Biochemist: The target is a NUDIX hydrolase from Verrucomicrobiota: MSSEDPIRYKANVAAILRNARGRILVCERLGVDGAWQFPQGGIDDGETPEQALVREVWEEIGVSARDFKIIEKRGPYRYLYGNGRIKRGWHGKEQSYFLCDYTGLDAEIHVDTEHPEFQAFRWIAPVDFRLSWLPEMKRAVYRAVLADFFRIKI

The starting design is an 89-residue minibinder: GLTPEQKEEAVRILKKIIFHLHQFARRLYKATKDEAQKKKFREIIIALLEIVLELFPDDDEGEENVKMAKKRTATGEGIEDDDNIKYGR

Predicted complex (target, then binder):
């Protein structure tokens, strides 16, 4: 694939669920011990970003749309796949991040879903987020996201 | 041969089996005190990681990130013992 091809970013959404204590939900990727991140997923043809968010949160952590409220949307944030990789014609991702207030019970959250994407979850204070949990290609995005939503400089 | 729908269902079932085997292996790792046995459980977890990546490759996981994940598991660094971490259910 020539470097002359246009850069293509796959549209994606990510959820920052915040509970009443101000903690945010992070999930450990299935099969990748120590890889904590926010839930995320692609936007399907015909979906708005908000529709994709509702679907992805349900699919990945079993949280119903009635149990959270979107507070703020920021983006897009873009990253390229490492080492110039191209996946199914895409060079990277273009993400919209949604800060959401979670109003459900903690017991309603689960990662044992129909198509598991995560193997664990926990609530953390935003200041406890560590970029070292992430592959290098995502670190600049997460640094910007934490600064933009929480004024955290890491 | 299987229809596309049957293949999708088979993949879903296999992913669920692997998910639960991985959860169980991590629980056994955390419950054992013997270091030799802990090493065996880490090796099992690495084998399951390799199966997951072969069957369900992830756009976000490059070769370097796979290598880092294997190293974390082999040393136990990625397997945290924290009561706030929830698994599977």

How does it sit?

Structural biologist: Every structure and every shift in binding here is a computed prediction, with no experimental confirmation. The binder's first helix lies along the target's loop from Val111 to Pro116, with binder Phe19 also reaching target Leu30. Its second and third helices meet the target's Gly31 to Gly34 loop. An acidic binder loop, Asp58 to Glu61, faces target Arg29, Arg88, Lys93 and Lys138, and the binder's tail runs past target Trp36 and the strand carrying Arg122.

Biochemist: Each variant builds on the leading design, the parent. What do D59V and E61R do in the acidic loop?

Structural biologist: The variant is far less likely to bind, by the model, and cannot be placed reliably. In the parent, binder Asp59 forms a salt bridge with target Arg88, and binder Glu61 with target Arg29. Removing both acids and adding a positive charge probably suits this basic patch poorly, though the swaps cannot be judged separately. The parent stays.

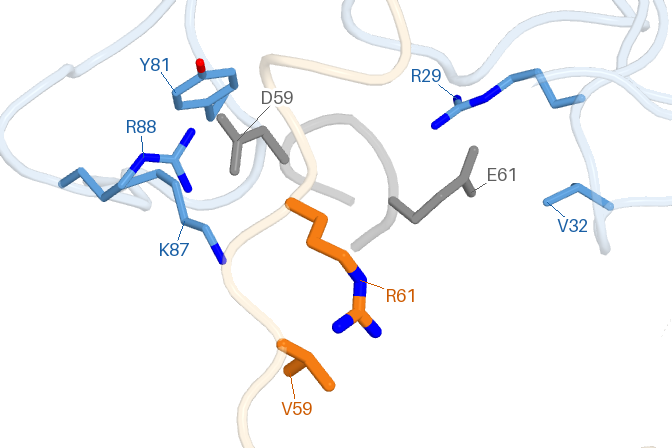
D59V and E61R overlaid on the parent's pose near target Arg29, Arg88 and their neighbours, with old side chains gray, new ones orange and target residues blue. Each close-up shows one of several predicted models, with close polar atoms joined by dashes; the discussion ignores those that don't recur across predictions.

Biochemist: What about G78L, in the tail?

Structural biologist: The modelled interface deteriorates, so the swap is dropped. Binder Gly78 skims target Glu28, Asp33 and Gly34, whereas leucine finds no lasting contact, and the salt bridge from binder Asp59 to target Arg88 goes. Glycine may allow a close approach or backbone bend that leucine cannot.

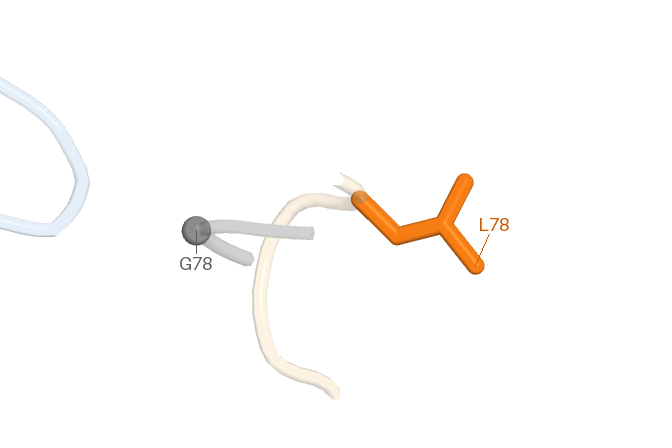
G78L, with the old binder overlaid on the new pose and no target residue near enough to draw.

Biochemist: And I45L, in the second helix, with E80D in the tail?

Structural biologist: The modelled interface holds about level, and neither is kept. Either side chain at binder position 45 only grazes target Asp33. The shorter Asp80 loses the salt bridge that binder Glu80 makes with target Arg122, suggesting that this bridge is dispensable or that small gains elsewhere offset it.

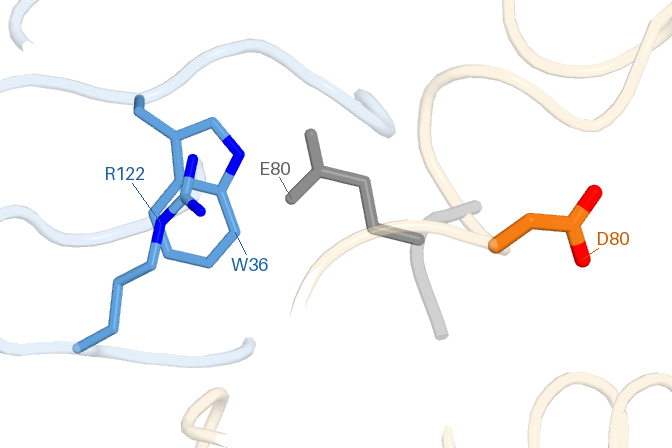
E80D beside target Trp36 and Arg122.

Biochemist: How does E80M fare?

Structural biologist: It is less likely to bind, by the model, and is discarded. Methionine rests against target Trp36 and Arg122 in place of the salt bridge. Since the aspartate variant loses that bridge without harm, the negative charge itself may be what counts here.

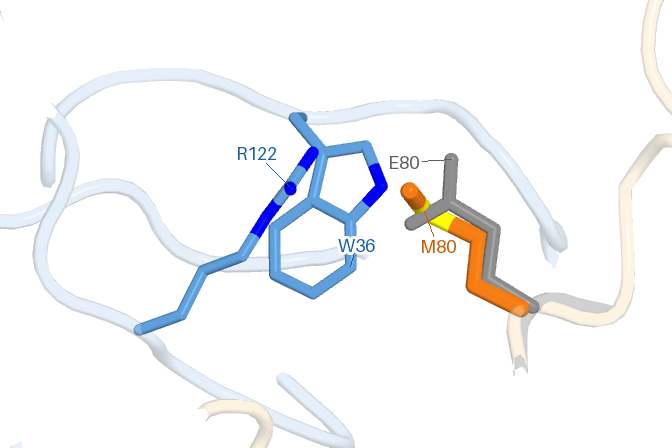
E80M beside target Trp36 and Arg122.

Biochemist: What happens with D58L in the acidic loop and I85G in the tail?

Structural biologist: The modelled interface deteriorates, and the parent stands. Binder Leu58 gives up the salt bridge to target Arg29, while glycine has no side chain to replace binder Ile85 against target Trp36 and Arg122. The binder also shifts, and its Lys15 leaves target Pro116. Either swap could be responsible.

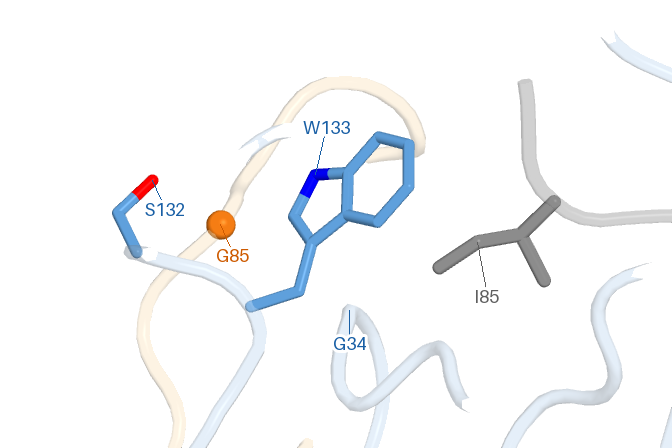
I85G, with the old binder overlaid on the new pose, near target Gly34, Ser132 and Trp133.

Biochemist: And D58I with the tail swap Y87T?

Structural biologist: By the model, this pair is less likely to bind, so it is set aside. Binder Ile58 cannot pair with target Arg29. Binder Thr87 makes a backbone hydrogen bond to target Val111 but loses the tyrosine's contact with target Ala120. Losing an acid may matter, although the second swap clouds that reading.

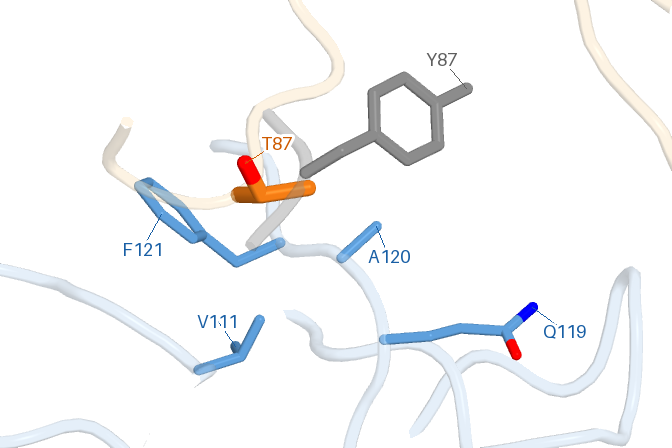
Y87T among target Val111, Gln119, Ala120 and Phe121.

Biochemist: What of D59F with I79V, also in the tail?

Structural biologist: The modelled interface deteriorates sharply, leaving no trustworthy placement, and the parent remains. Phenylalanine cannot reproduce binder Asp59's salt bridge to target Arg88, while binder Ile79 only brushes target Asp33 to begin with. Both variants lacking Asp59 lose their placement, which points to that residue without isolating it.

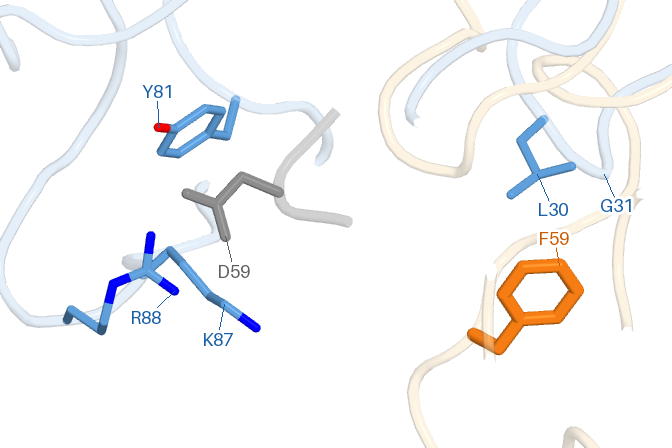
D59F overlaid on the parent's pose, near target Tyr81, Lys87 and Arg88.

Biochemist: What does I85Y do alone?

Structural biologist: It is less likely to bind, by the model, and is not kept. The tyrosine lies against target Ala120, abandoning isoleucine's place on target Trp36 and Arg122, and binder Asp58 and Asp59 exchange arginine partners. A compact branched side chain seems to fit this spot better than a large ring.

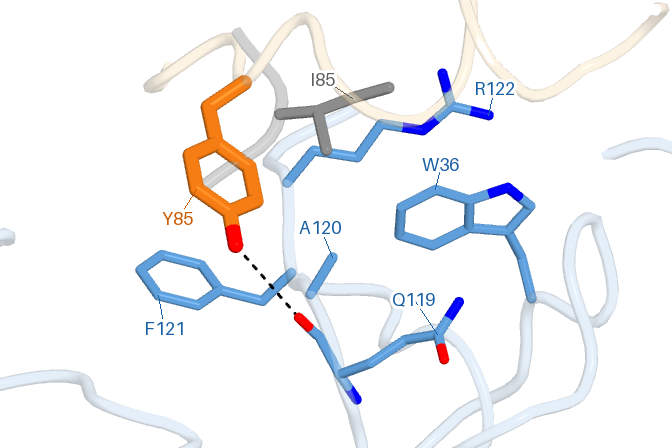
I85Y beside target Trp36, Ala120 and Arg122.

Biochemist: How about L48I, in the second helix?

Structural biologist: The modelled interface improves, and this becomes the parent. Binder Leu48 has no persistent target contact, and isoleucine just reaches target Gly31. Hydrogen bonds from binder Lys15 to target Pro116 and binder Thr73 to target Asp33 disappear, so the contacts hardly explain the gain.

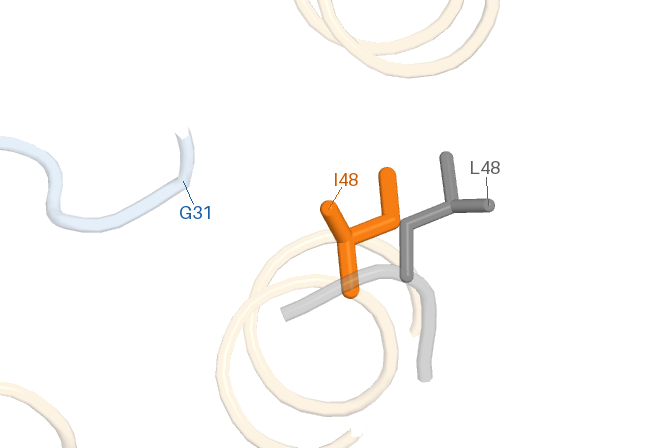
L48I near target Gly31.

Biochemist: And R89K, at the tip of the tail?

Structural biologist: It is about as likely to bind, by the model, so arginine stays. Both residues are positive and only skim target His110 and Asp112, which probably leaves little to change.

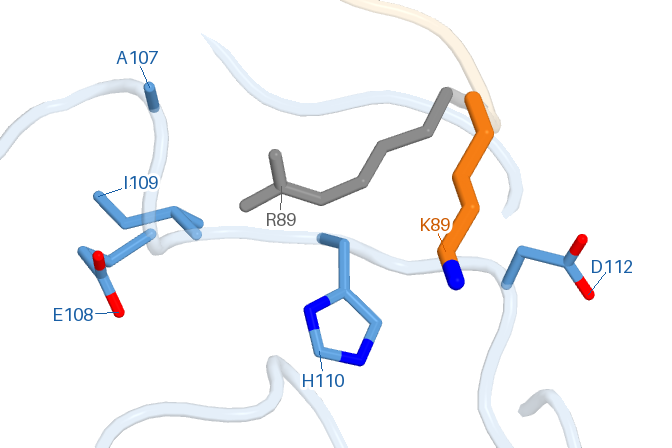
R89K near target Ile109, His110 and Asp112.

Biochemist: What does L49P do in the second helix?

Structural biologist: The model makes it more likely to bind, and it is carried forward. Proline touches target Gly31 and Val32 more lightly than leucine does, but binder Ile45 settles against target Asp33, and binder Ile48 against target Gly31. Binder Arg26 loses its salt bridge to target Glu28. Proline often distorts helices, so a reseating of this one may account for the gain.

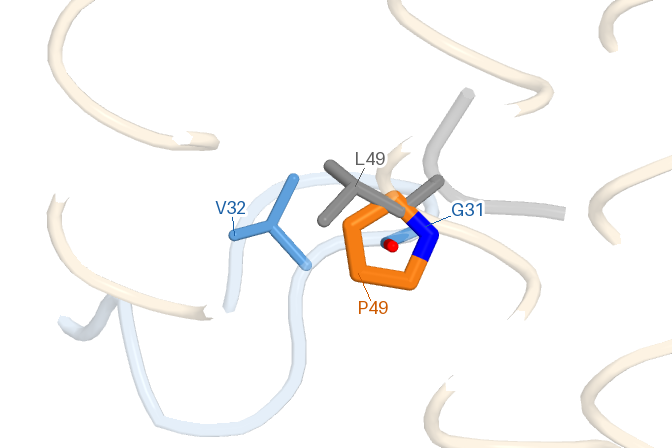
L49P beside target Gly31 and Val32.

Biochemist: And K38Y, earlier in that helix?

Structural biologist: The modelled interface is essentially unchanged, and the swap is not adopted. Unlike binder Lys38, tyrosine reaches target Asp33 and hydrogen-bonds to it, while binder Arg42 gains a salt bridge there. However, binder Ile45 and Ile48 lose their new contacts, so gains and losses may cancel.

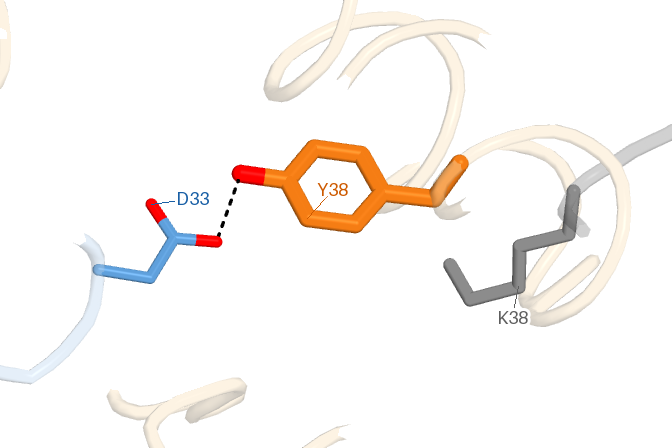
K38Y beside target Asp33, with the old binder overlaid on the new pose.

Biochemist: What about R42Q, one turn along?

Structural biologist: The modelled interface deteriorates, so arginine is retained. Neither side chain holds a target contact here, leaving no direct explanation. A positive charge near target Asp33 might help from a distance.

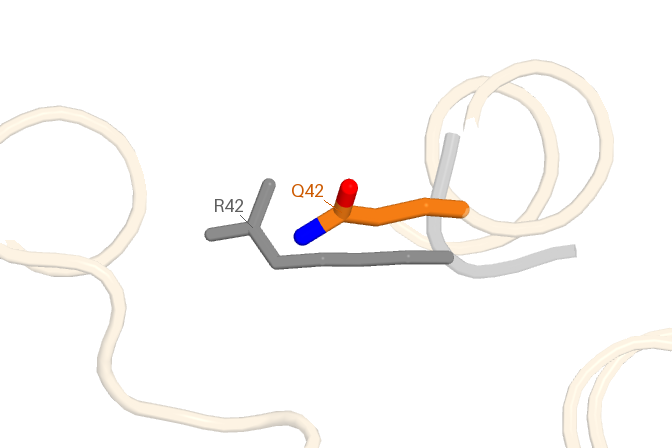
R42Q, with no target residue near enough to draw.

Biochemist: How does K33G, in the loop after the first helix, fare with P49L?

Structural biologist: The variant is more likely to bind, by the model, and becomes the parent. Binder position 33 stays clear of the target either way. The restored Leu49 and binder Ile45 rest on target Gly31, and binder Asn65 hydrogen-bonds to target Arg29, though binder Arg26 loses its salt bridge to target Asp33. Since proline beats leucine when Lys33 is present, glycine may be changing how the helices settle, but it is never tried alone.

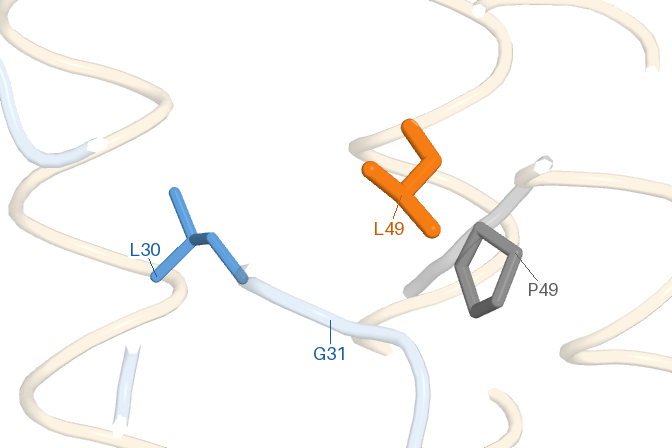
P49L beside target Leu30 and Gly31, with the old binder overlaid on the new pose.

Biochemist: And K38Y with I46A, in the same helix?

Structural biologist: The modelled interface improves, and both are carried forward. Binder Tyr38 again lies against target Asp33 and hydrogen-bonds to it, while neither residue at position 46 engages the target. Binder Phe19 regains target Pro116, and binder Glu61 hydrogen-bonds to target Gln40. K38Y alone is neutral on an earlier parent, so the gain could reflect alanine, the pairing or the changed background.

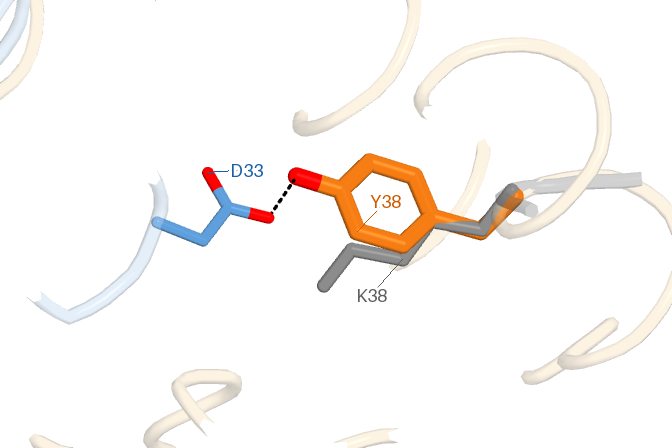
K38Y beside target Asp33.

Biochemist: What do E63S, in the third helix, and I85Y do together?

Structural biologist: They leave the binder less likely to bind, by the model, and are dropped. Serine loses binder Glu63's salt bridges to target Arg85 and Lys87. Binder Tyr85 touches target Glu28, Trp36 and Ala120, hydrogen-bonding to Glu28, but again misses target Arg122. Both swaps may contribute.

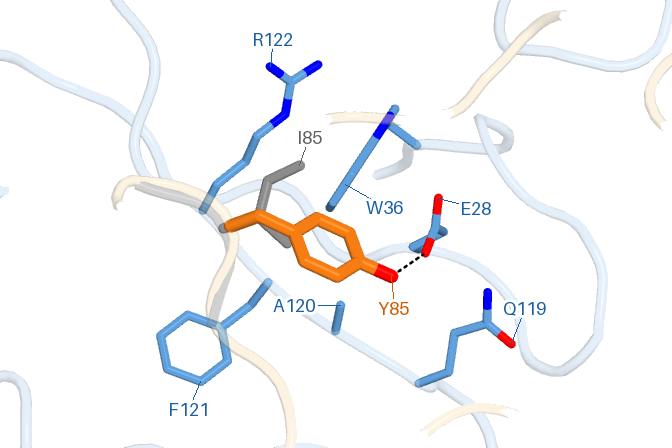
I85Y among target Glu28, Trp36, Ala120 and Arg122.

Biochemist: Which design comes out on top?

Structural biologist: The one carrying K33G, K38Y, I46A and L48I, with Leu49 restored. By the model, it is far more likely to bind than the starting design, and its interface is confidently predicted: GLTPEQKEEAVRILKKIIFHLHQFARRLYKATGDEAQYKKFREIIAAILEIVLELFPDDDEGEENVKMAKKRTATGEGIEDDDNIKYGR

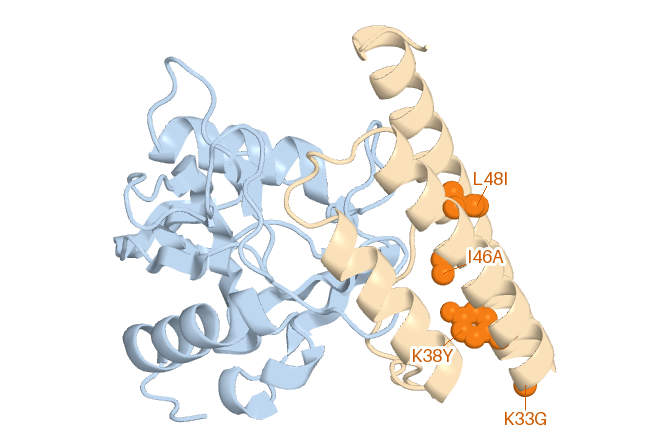
The final complex, with the target pale blue, the binder pale orange and side chains that differ from the start as orange spheres.

Biochemist: So what does this target want from a binder?

Structural biologist: The predictions favor acids at binder positions 58 to 61 and 63, facing the target's arginines and lysines, and at 80, near target Arg122. They favor compact, hydrophobic Ile85 against target Trp36 and Arg122, and glycine at binder position 78. Around target Gly31 and Asp33, the preferred second helix offers aliphatic Ile45, Ile48 and Leu49, a hydrogen-bonding Tyr38 and a positive Arg42. The binder's Phe19 supplies nonpolar contact with target Leu30 and Pro116, and its Lys15 and Lys16 pair with target Glu117 and Asp112, though these three are never varied.

The predictions argue against hydrophobic or positive replacements in the acidic loop, especially at Asp59, although that evidence comes from paired swaps. They also disfavor leucine at binder position 78, methionine at 80, tyrosine at 85 and glutamine at 42.